# Fitting a minibinder to a WXG100 protein

The surface we are covering is a long stretch of helices, where leucines, methionines and aromatic rings lie among polar and charged side chains. It belongs to a WXG100 family type VII secretion target from Novacetimonas, and our 90-residue minibinder lays two helices along it.

The target sequence: MTDTTQLVSALEGYITALSRNNGAMEQSFGELERSWRALSMVYHGNGAEQFATMFGGSMRKMQECSAMMNLIQHKLKERLEYLRQLDTPGGA

The starting binder: KKAKKALKRIKKLLERLIKLYGKMVEKAAKIIDDDDDDDDDDDDDDDDDDDISLYIKFAKLEEKAMDDLFDFLEEEVDELELEEKSGKKD

Predicted complex (target, then binder):
């Protein structure tokens, strides 16, 4: 019995879900940045300055989280490829 | 007014990002959970689990920061709407 087949299937599904969700996060992040730029043209005052400070901090953290997830996805894809080589049938 | 429309769009984007971070944490936790009960669990010092655990910590902190931002914007929109409705001059 090979647990490798179950591992490959689970890992493949996991990487797919992570990649899809991370892509959606990056897209939403781009939309957020553009919306913030549009807001800063028309929204001024003490509340706007407070928001800008909070948003800037959150933006840096989002970029860090995205970088970490990209690295994790890369490592998991390498592991998936290794497991696929082991799972290849020997009876070609 | 354009400011109010932009604020509401940013609120929707924050809500969407909060949901996405929650899903990412869930998926990352499942990777760690699936790794626990294998027969070869002591054979290698794999640092993937450490990286994933760190991501989960950061993602949870960012989710909370976004929730605080969302609440802040909700109050700002409510204040803008009250000012428009009241029509107050000083």
């Amino acid at each position: 019995m090979t647990d490798t087949t179950q591992l490959v299937s689970a890992l493949e599904g996991y990487i797919t879900a992570l990649s899809r969700n991370n892509g959606a996060m990056e897209q939403s992040f781009g939309e957020l940045e553009r919306s913030w730029r549009a807001l800063s043209m028309v929204y001024h005052g003490n509340g706007a300055e407070q928001f800008a400070t909070m948003f800037g901090g959150s933006m840096r953290k989002m970029q860090e989280c995205s970088a970490m997830m990209n690295l994790i996805q890369h490592k998991l894809k390498e592991r998936l490829e290794y497991l696929r080589q082991l799972d290849t049938p020997g009876g070609a | 007014k354009k400011a109010k429309k932009a604020l509401k769009r940013i609120k929707k984007l924050l809500e969407r990002l909060i949901k996405l971070y929650g899903k990412m944490v869930e998926k990352a936790a499942k990777i760690i959970d699936d790794d626990d009960d294998d027969d070869d669990d002591d054979d290698d010092d794999d640092d993937d689990d450490d990286d994933i655990s760190l991501y989960i910590k950061f993602a949870k902190l960012e989710e909370k920061a976004m929730d605080d931002l969302f609440d802040f914007l909700e109050e700002e929109v409510d204040e803008l709407e009250l000012e428009e409705k009241s029509g107050k001059k000083d």

Every structure and outcome here is computed by a predictive model, with nothing measured at the bench. Each variant is compared with the baseline, the best design so far. A letter joined to a number denotes a target residue unless I call it the binder's.

## Along the first helix

We begin with R to E at position 16, where the arginine just grazes the target's S28. The mutation is expected to reduce affinity, and the model cannot place the binder reliably. The reversed charge may be unwelcome near the target's acidic E31.

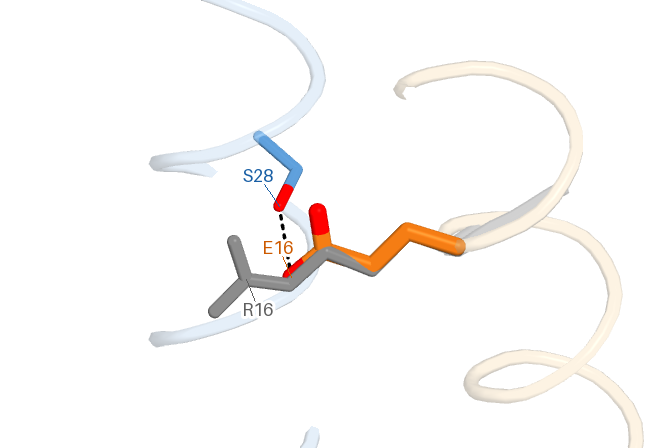
R to E at position 16 beside S28, with the old side chain gray, the new one orange and target residues blue. In every panel, a dashed line is a polar contact in that particular model; only those that persist from model to model count as bonds in the text.

Next is E to D at position 26, a first-helix site with no lasting target contact. Predicted affinity is essentially unchanged. The aspartate finds no partner either, so we keep the baseline.

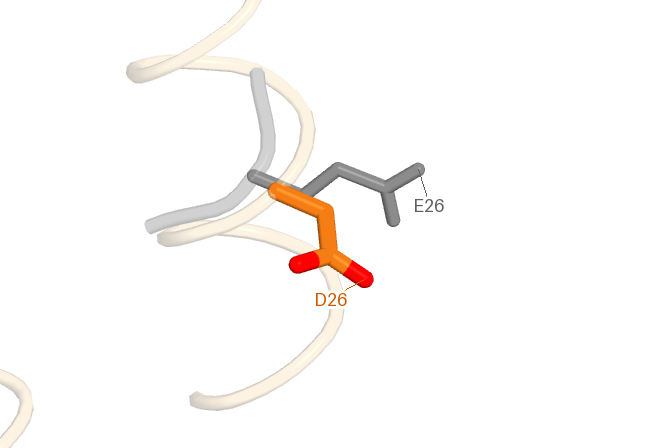
E to D at position 26, with no target residue close enough to draw.

## Around F51 and its neighbours

Now two mutations together: L to I at position 13, which rests on E31 and L32, and L to M at position 69, which lies against F51 and M54 from the second helix. The pair is expected to enhance affinity and becomes the baseline. The isoleucine adds S28, while the methionine extends to F55 and S58. A flexible chain may fill this patch better, but we cannot divide the credit.

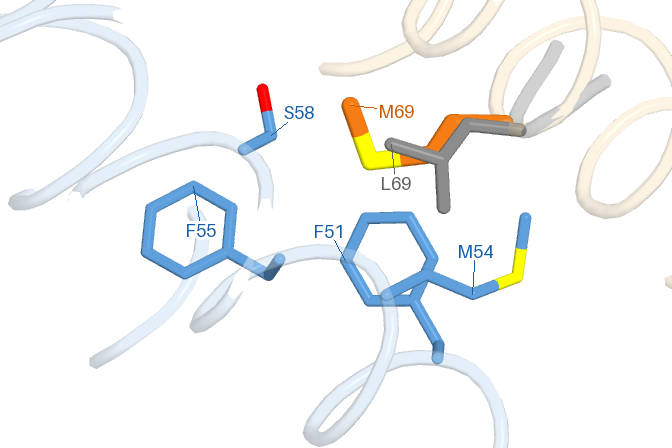
L to M at position 69, with the target's F51, M54, F55 and S58.

One turn along, we change L to Q at position 73, another partner of F51. We expect a sharp reduction in affinity. No dependable binding arrangement emerges, probably because a polar amide is a poor cover for an aromatic ring.

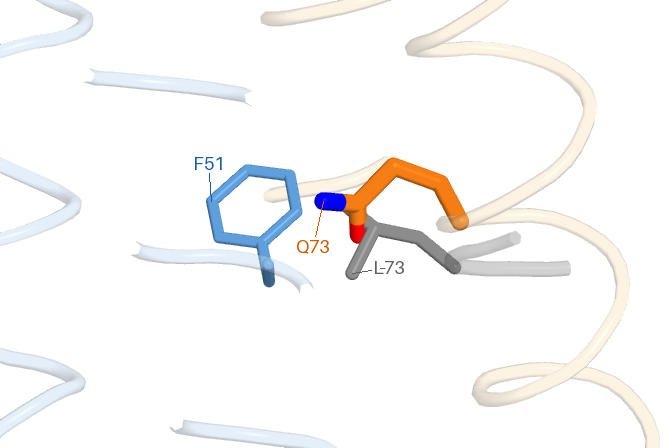
L to Q at position 73 near F51, with the variant laid onto the earlier design's pose.

## The end near Y14 and R79

Consider D to I at position 48, where the second-helix aspartate forms a salt bridge with R79. This is expected to enhance affinity, and we carry it forward. The isoleucine settles against I72, K75 and L76, suggesting that nonpolar burial is worth more here than the charge pair.

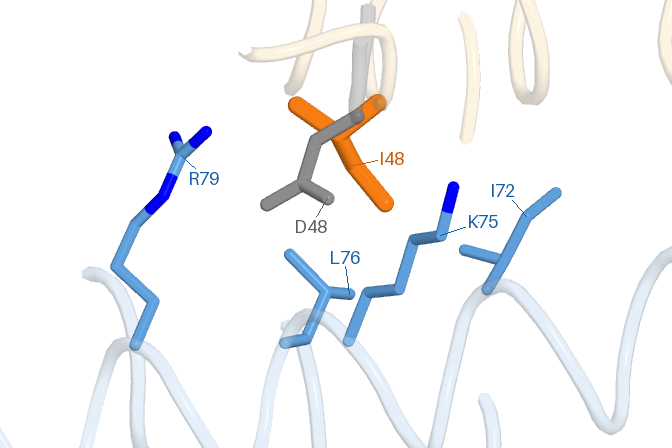
D to I at position 48, with the target's I72, K75, L76 and R79.

On the first helix, I to R at position 31 replaces a side chain touching Y14 and L18. Enhanced affinity is the prediction, so the arginine joins the baseline. It keeps Y14, loses L18 and approaches the like-charged R79, which hardly explains a gain. Changes elsewhere may help: the binder's L20 and A28 make backbone hydrogen bonds to N21 and Y14, respectively.

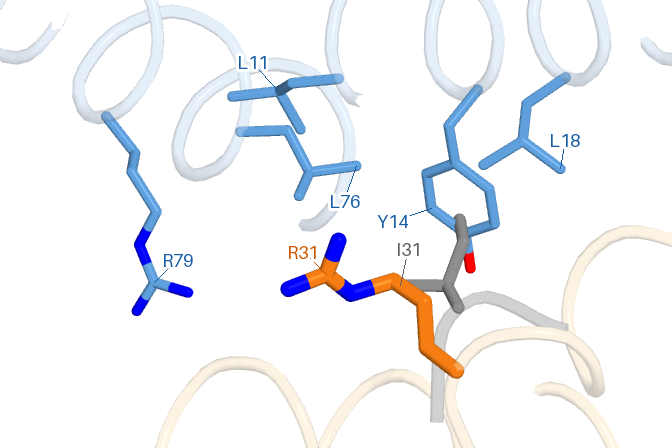
I to R at position 31, with the target's L11, Y14, L18, L76 and R79.

## Both ends and the middle

We pair L to F at position 7, against L39 and Y43, with D to L at position 51, which touches I72 and forms a salt bridge with K75. Together they are expected to reduce affinity greatly. The phenylalanine reaches F51 and the leucine reaches L76, but the salt bridge goes and first-helix contacts rearrange. Extra bulk may disturb the fit, though neither mutation is isolated.

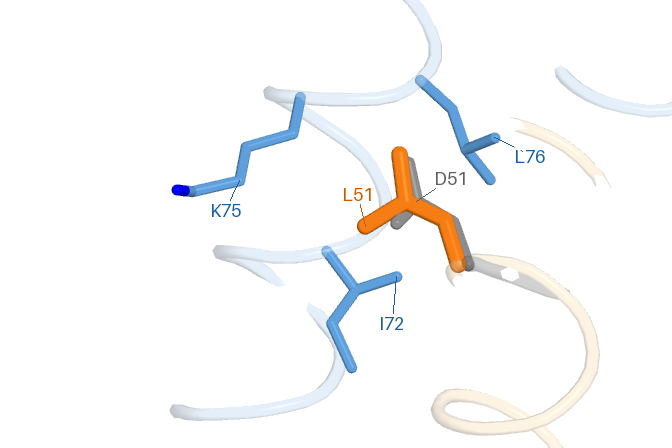
D to L at position 51 near I72, K75 and L76, with the old binder laid onto the new pose.

Try M to Y at position 69, which now spans F51, M54, F55 and S58. Expected affinity falls steeply, and the binder's placement becomes uncertain. A site that accepts leucine and methionine may lack room for a rigid ring with a hydroxyl.

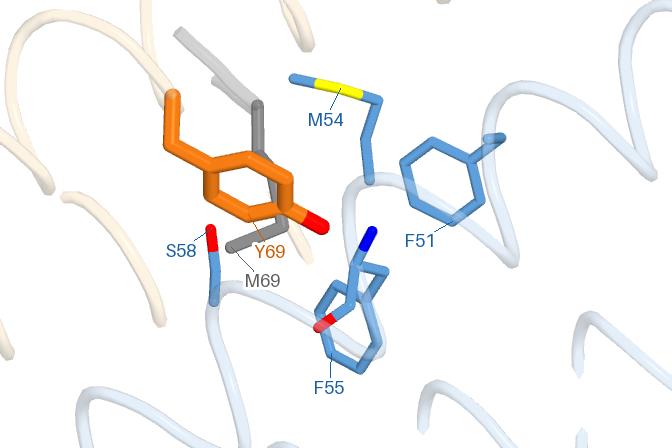
M to Y at position 69, with the target's F51, M54, F55 and S58.

With M to N at position 24, we replace a first-helix residue nestled among the target's L18, N21, N22, M25 and M69. Affinity is expected to hold roughly steady. Hydrogen bonds to N21 and N22 plausibly make up for the lost packing. The baseline keeps methionine.

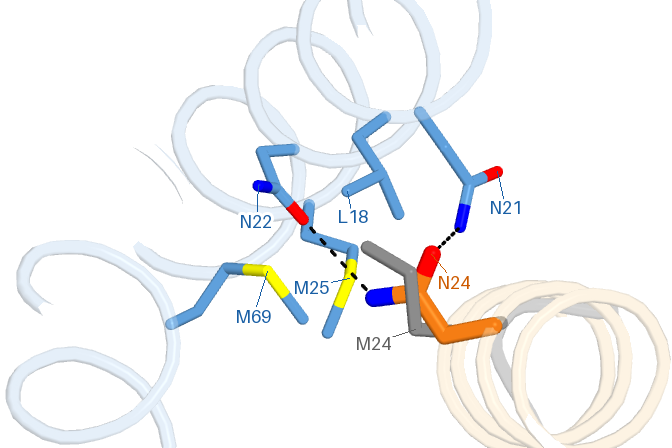
M to N at position 24, with the target's L18, N21, N22, M25 and M69.

What about I to F at position 48, currently against K75 and L76? The model expects little difference in affinity. The ring retains only L76, so either hydrophobic shape seems acceptable, and isoleucine stays.

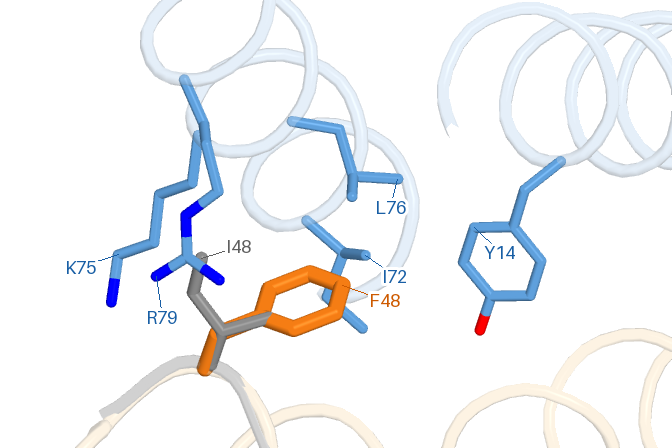
I to F at position 48, with the target's Y14, I72, K75, L76 and R79.

The next variant combines K to N at position 23, which brushes N21, with F to W at position 58, which leans on M68. A large reduction in affinity is expected. The asparagine has no stable partner, while the tryptophan touches both M68 and C65. Its larger ring may crowd the helices, but either mutation could be responsible.

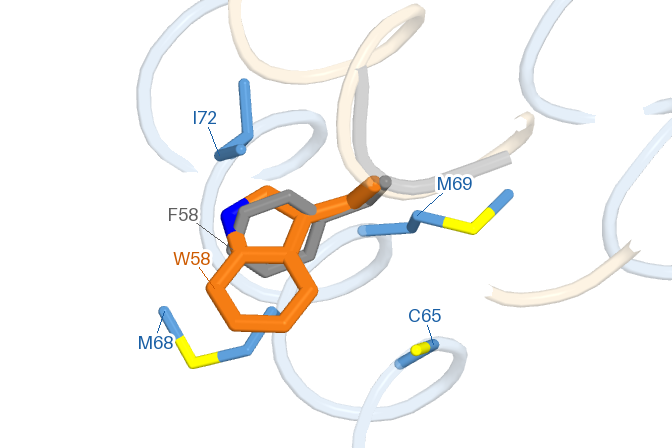
F to W at position 58 near the target's C65, M68, M69 and I72, with the old binder laid onto the new pose.

## The patch around L39

Here we make I to M at position 10, which contacts S35, W36 and L39, and R to I at position 31, beside Y14. Expected affinity scarcely moves, and neither is kept. The methionine adds L32 and F51, and the isoleucine regains L18, but the backbone hydrogen bonds to N21 and Y14 vanish. The effects may cancel.

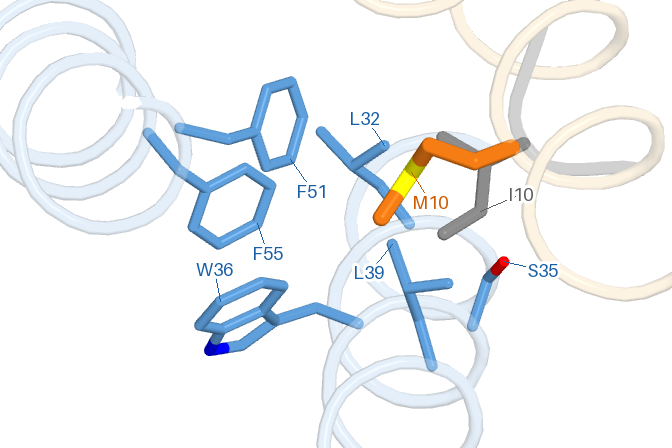
I to M at position 10, with the target's L32, S35, W36, L39, F51 and F55.

From the same baseline, we combine I to V at position 10, against S35, W36 and L39, with D to S at position 38, a loop site free of steady target contact. This variant is expected to enhance affinity, and both mutations stay. The valine gives up W36 and the serine gains no partner, so the contacts do not explain the result.

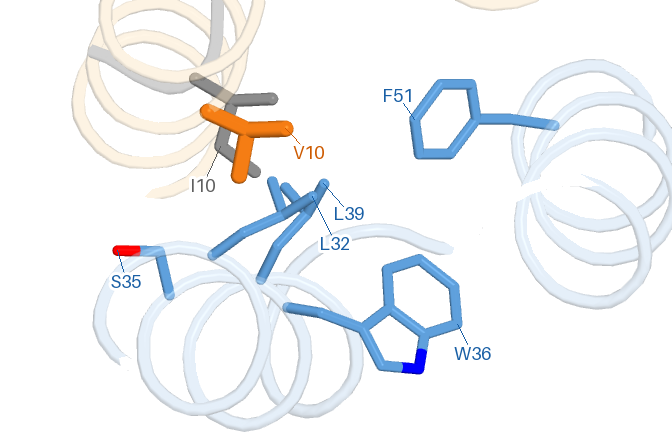
I to V at position 10, with the target's L32, S35, W36, L39 and F51.

Then comes A to W at position 6, a first-helix contact with L39. No appreciable change in affinity is expected. The ring spreads onto S35 and A38, suggesting spare room but little to gain. We keep alanine.

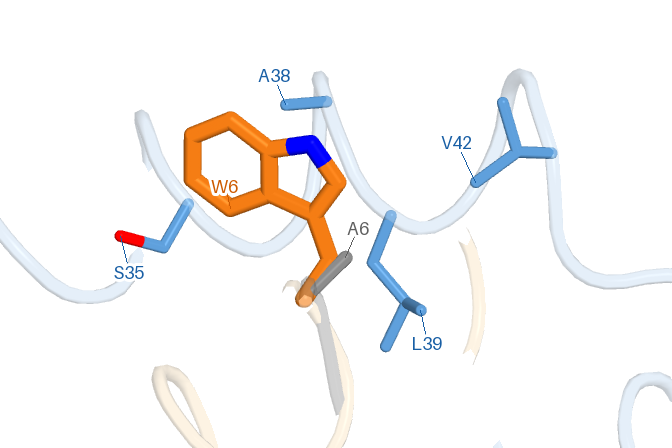
A to W at position 6, with the target's S35, A38, L39 and V42.

## The central groove and its flanks

We couple A to R at position 6, beside L39, with E to A at position 62, whose second-helix glutamate hydrogen-bonds to S58 and touches M62. The expected effect is to reduce affinity severely. The binder shifts, with arginine bonding to the backbone of A38 and alanine retaining only M62. Losing the S58 bond is a plausible cause, although the arginine may contribute.

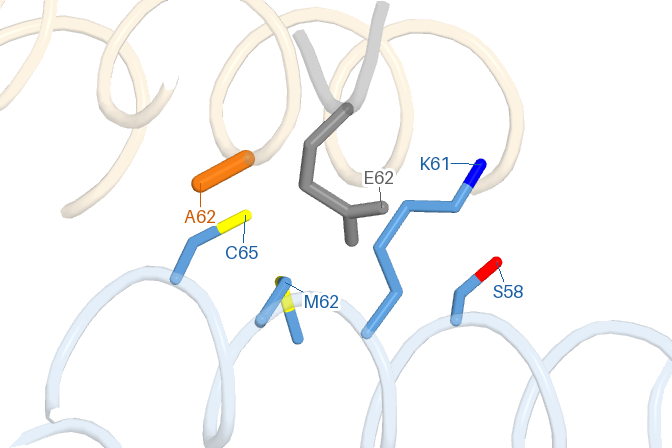
E to A at position 62, with the target's S58, K61, M62 and C65.

D to G at position 51 removes the side chain that meets I72 and pairs with K75. Predicted affinity remains about level, and the baseline stands. Glycine only skims I72, so the salt bridge looks dispensable. Its loss alone therefore seems unlikely to explain the earlier variant with leucine here.

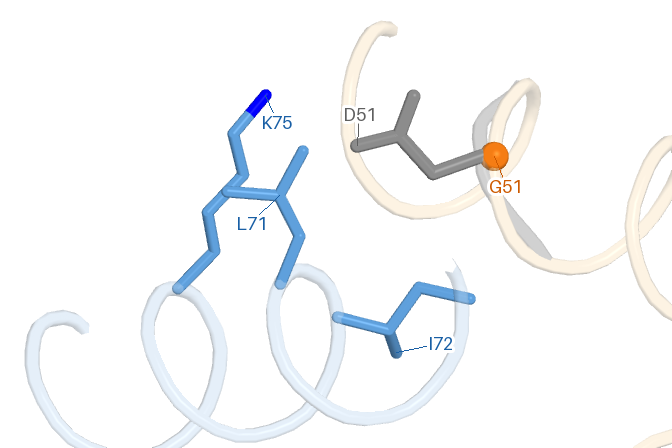
D to G at position 51, with the target's L71, I72 and K75.

Take L to K at position 17, where the first helix tucks into M25, S28, L32 and M62. This mutation is expected to reduce affinity drastically. The lysine keeps only S28 and the binder moves, probably because burying a charge in this oily pocket is costly.

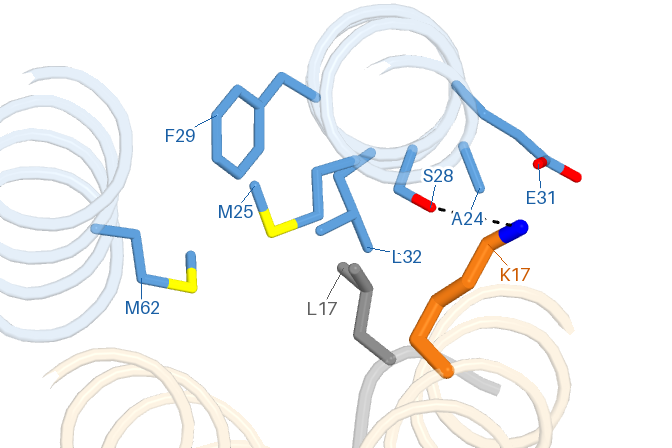
L to K at position 17, with the target's A24, M25, S28, F29, E31, L32 and M62.

## What this surface asks of a binder

The best design carries V10, I13, R31, S38, I48 and M69 as its mutations. Its modelled interface is confident, and its expected affinity is far above that of the start.

Its sequence: KKAKKALKRVKKILERLIKLYGKMVEKAAKRIDDDDDSDDDDDDDDDIDDDISLYIKFAKLEEKAMDDMFDFLEEEVDELELEEKSGKKD

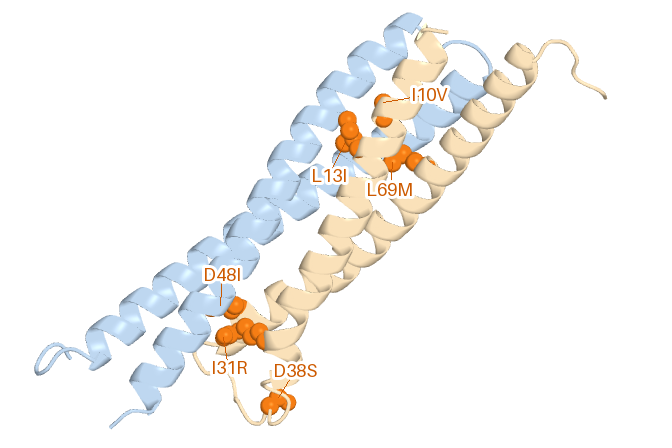
The final complex, with the target pale blue, the binder pale orange and side chains that differ from the start as orange spheres.

The predictions favor a nonpolar core: leucine at position 17 against M25, L32 and M62, leucine at 73 against F51, and a flexible methionine at 69 across F51, M54 and F55. Position 48 prefers a hydrophobic side chain near L76 to an acid paired with R79.

Around that core, they favor arginine at position 16, which forms a salt bridge with E31 in the final model, and arginine at 31 beside Y14. Valine at 10, leucine at 7, isoleucine at 13, phenylalanine at 58 and glutamate at 62 are also worth keeping, although that evidence comes from paired mutations. Positions 6, 24, 26 and 51 each tolerate a substitution.

For predicted affinity, avoid charge at position 17, an acid at 16, a polar amide at 73 and tyrosine at 69. Be wary, too, of larger rings at 7 and 58, since touching more of this target does not reliably improve the prediction.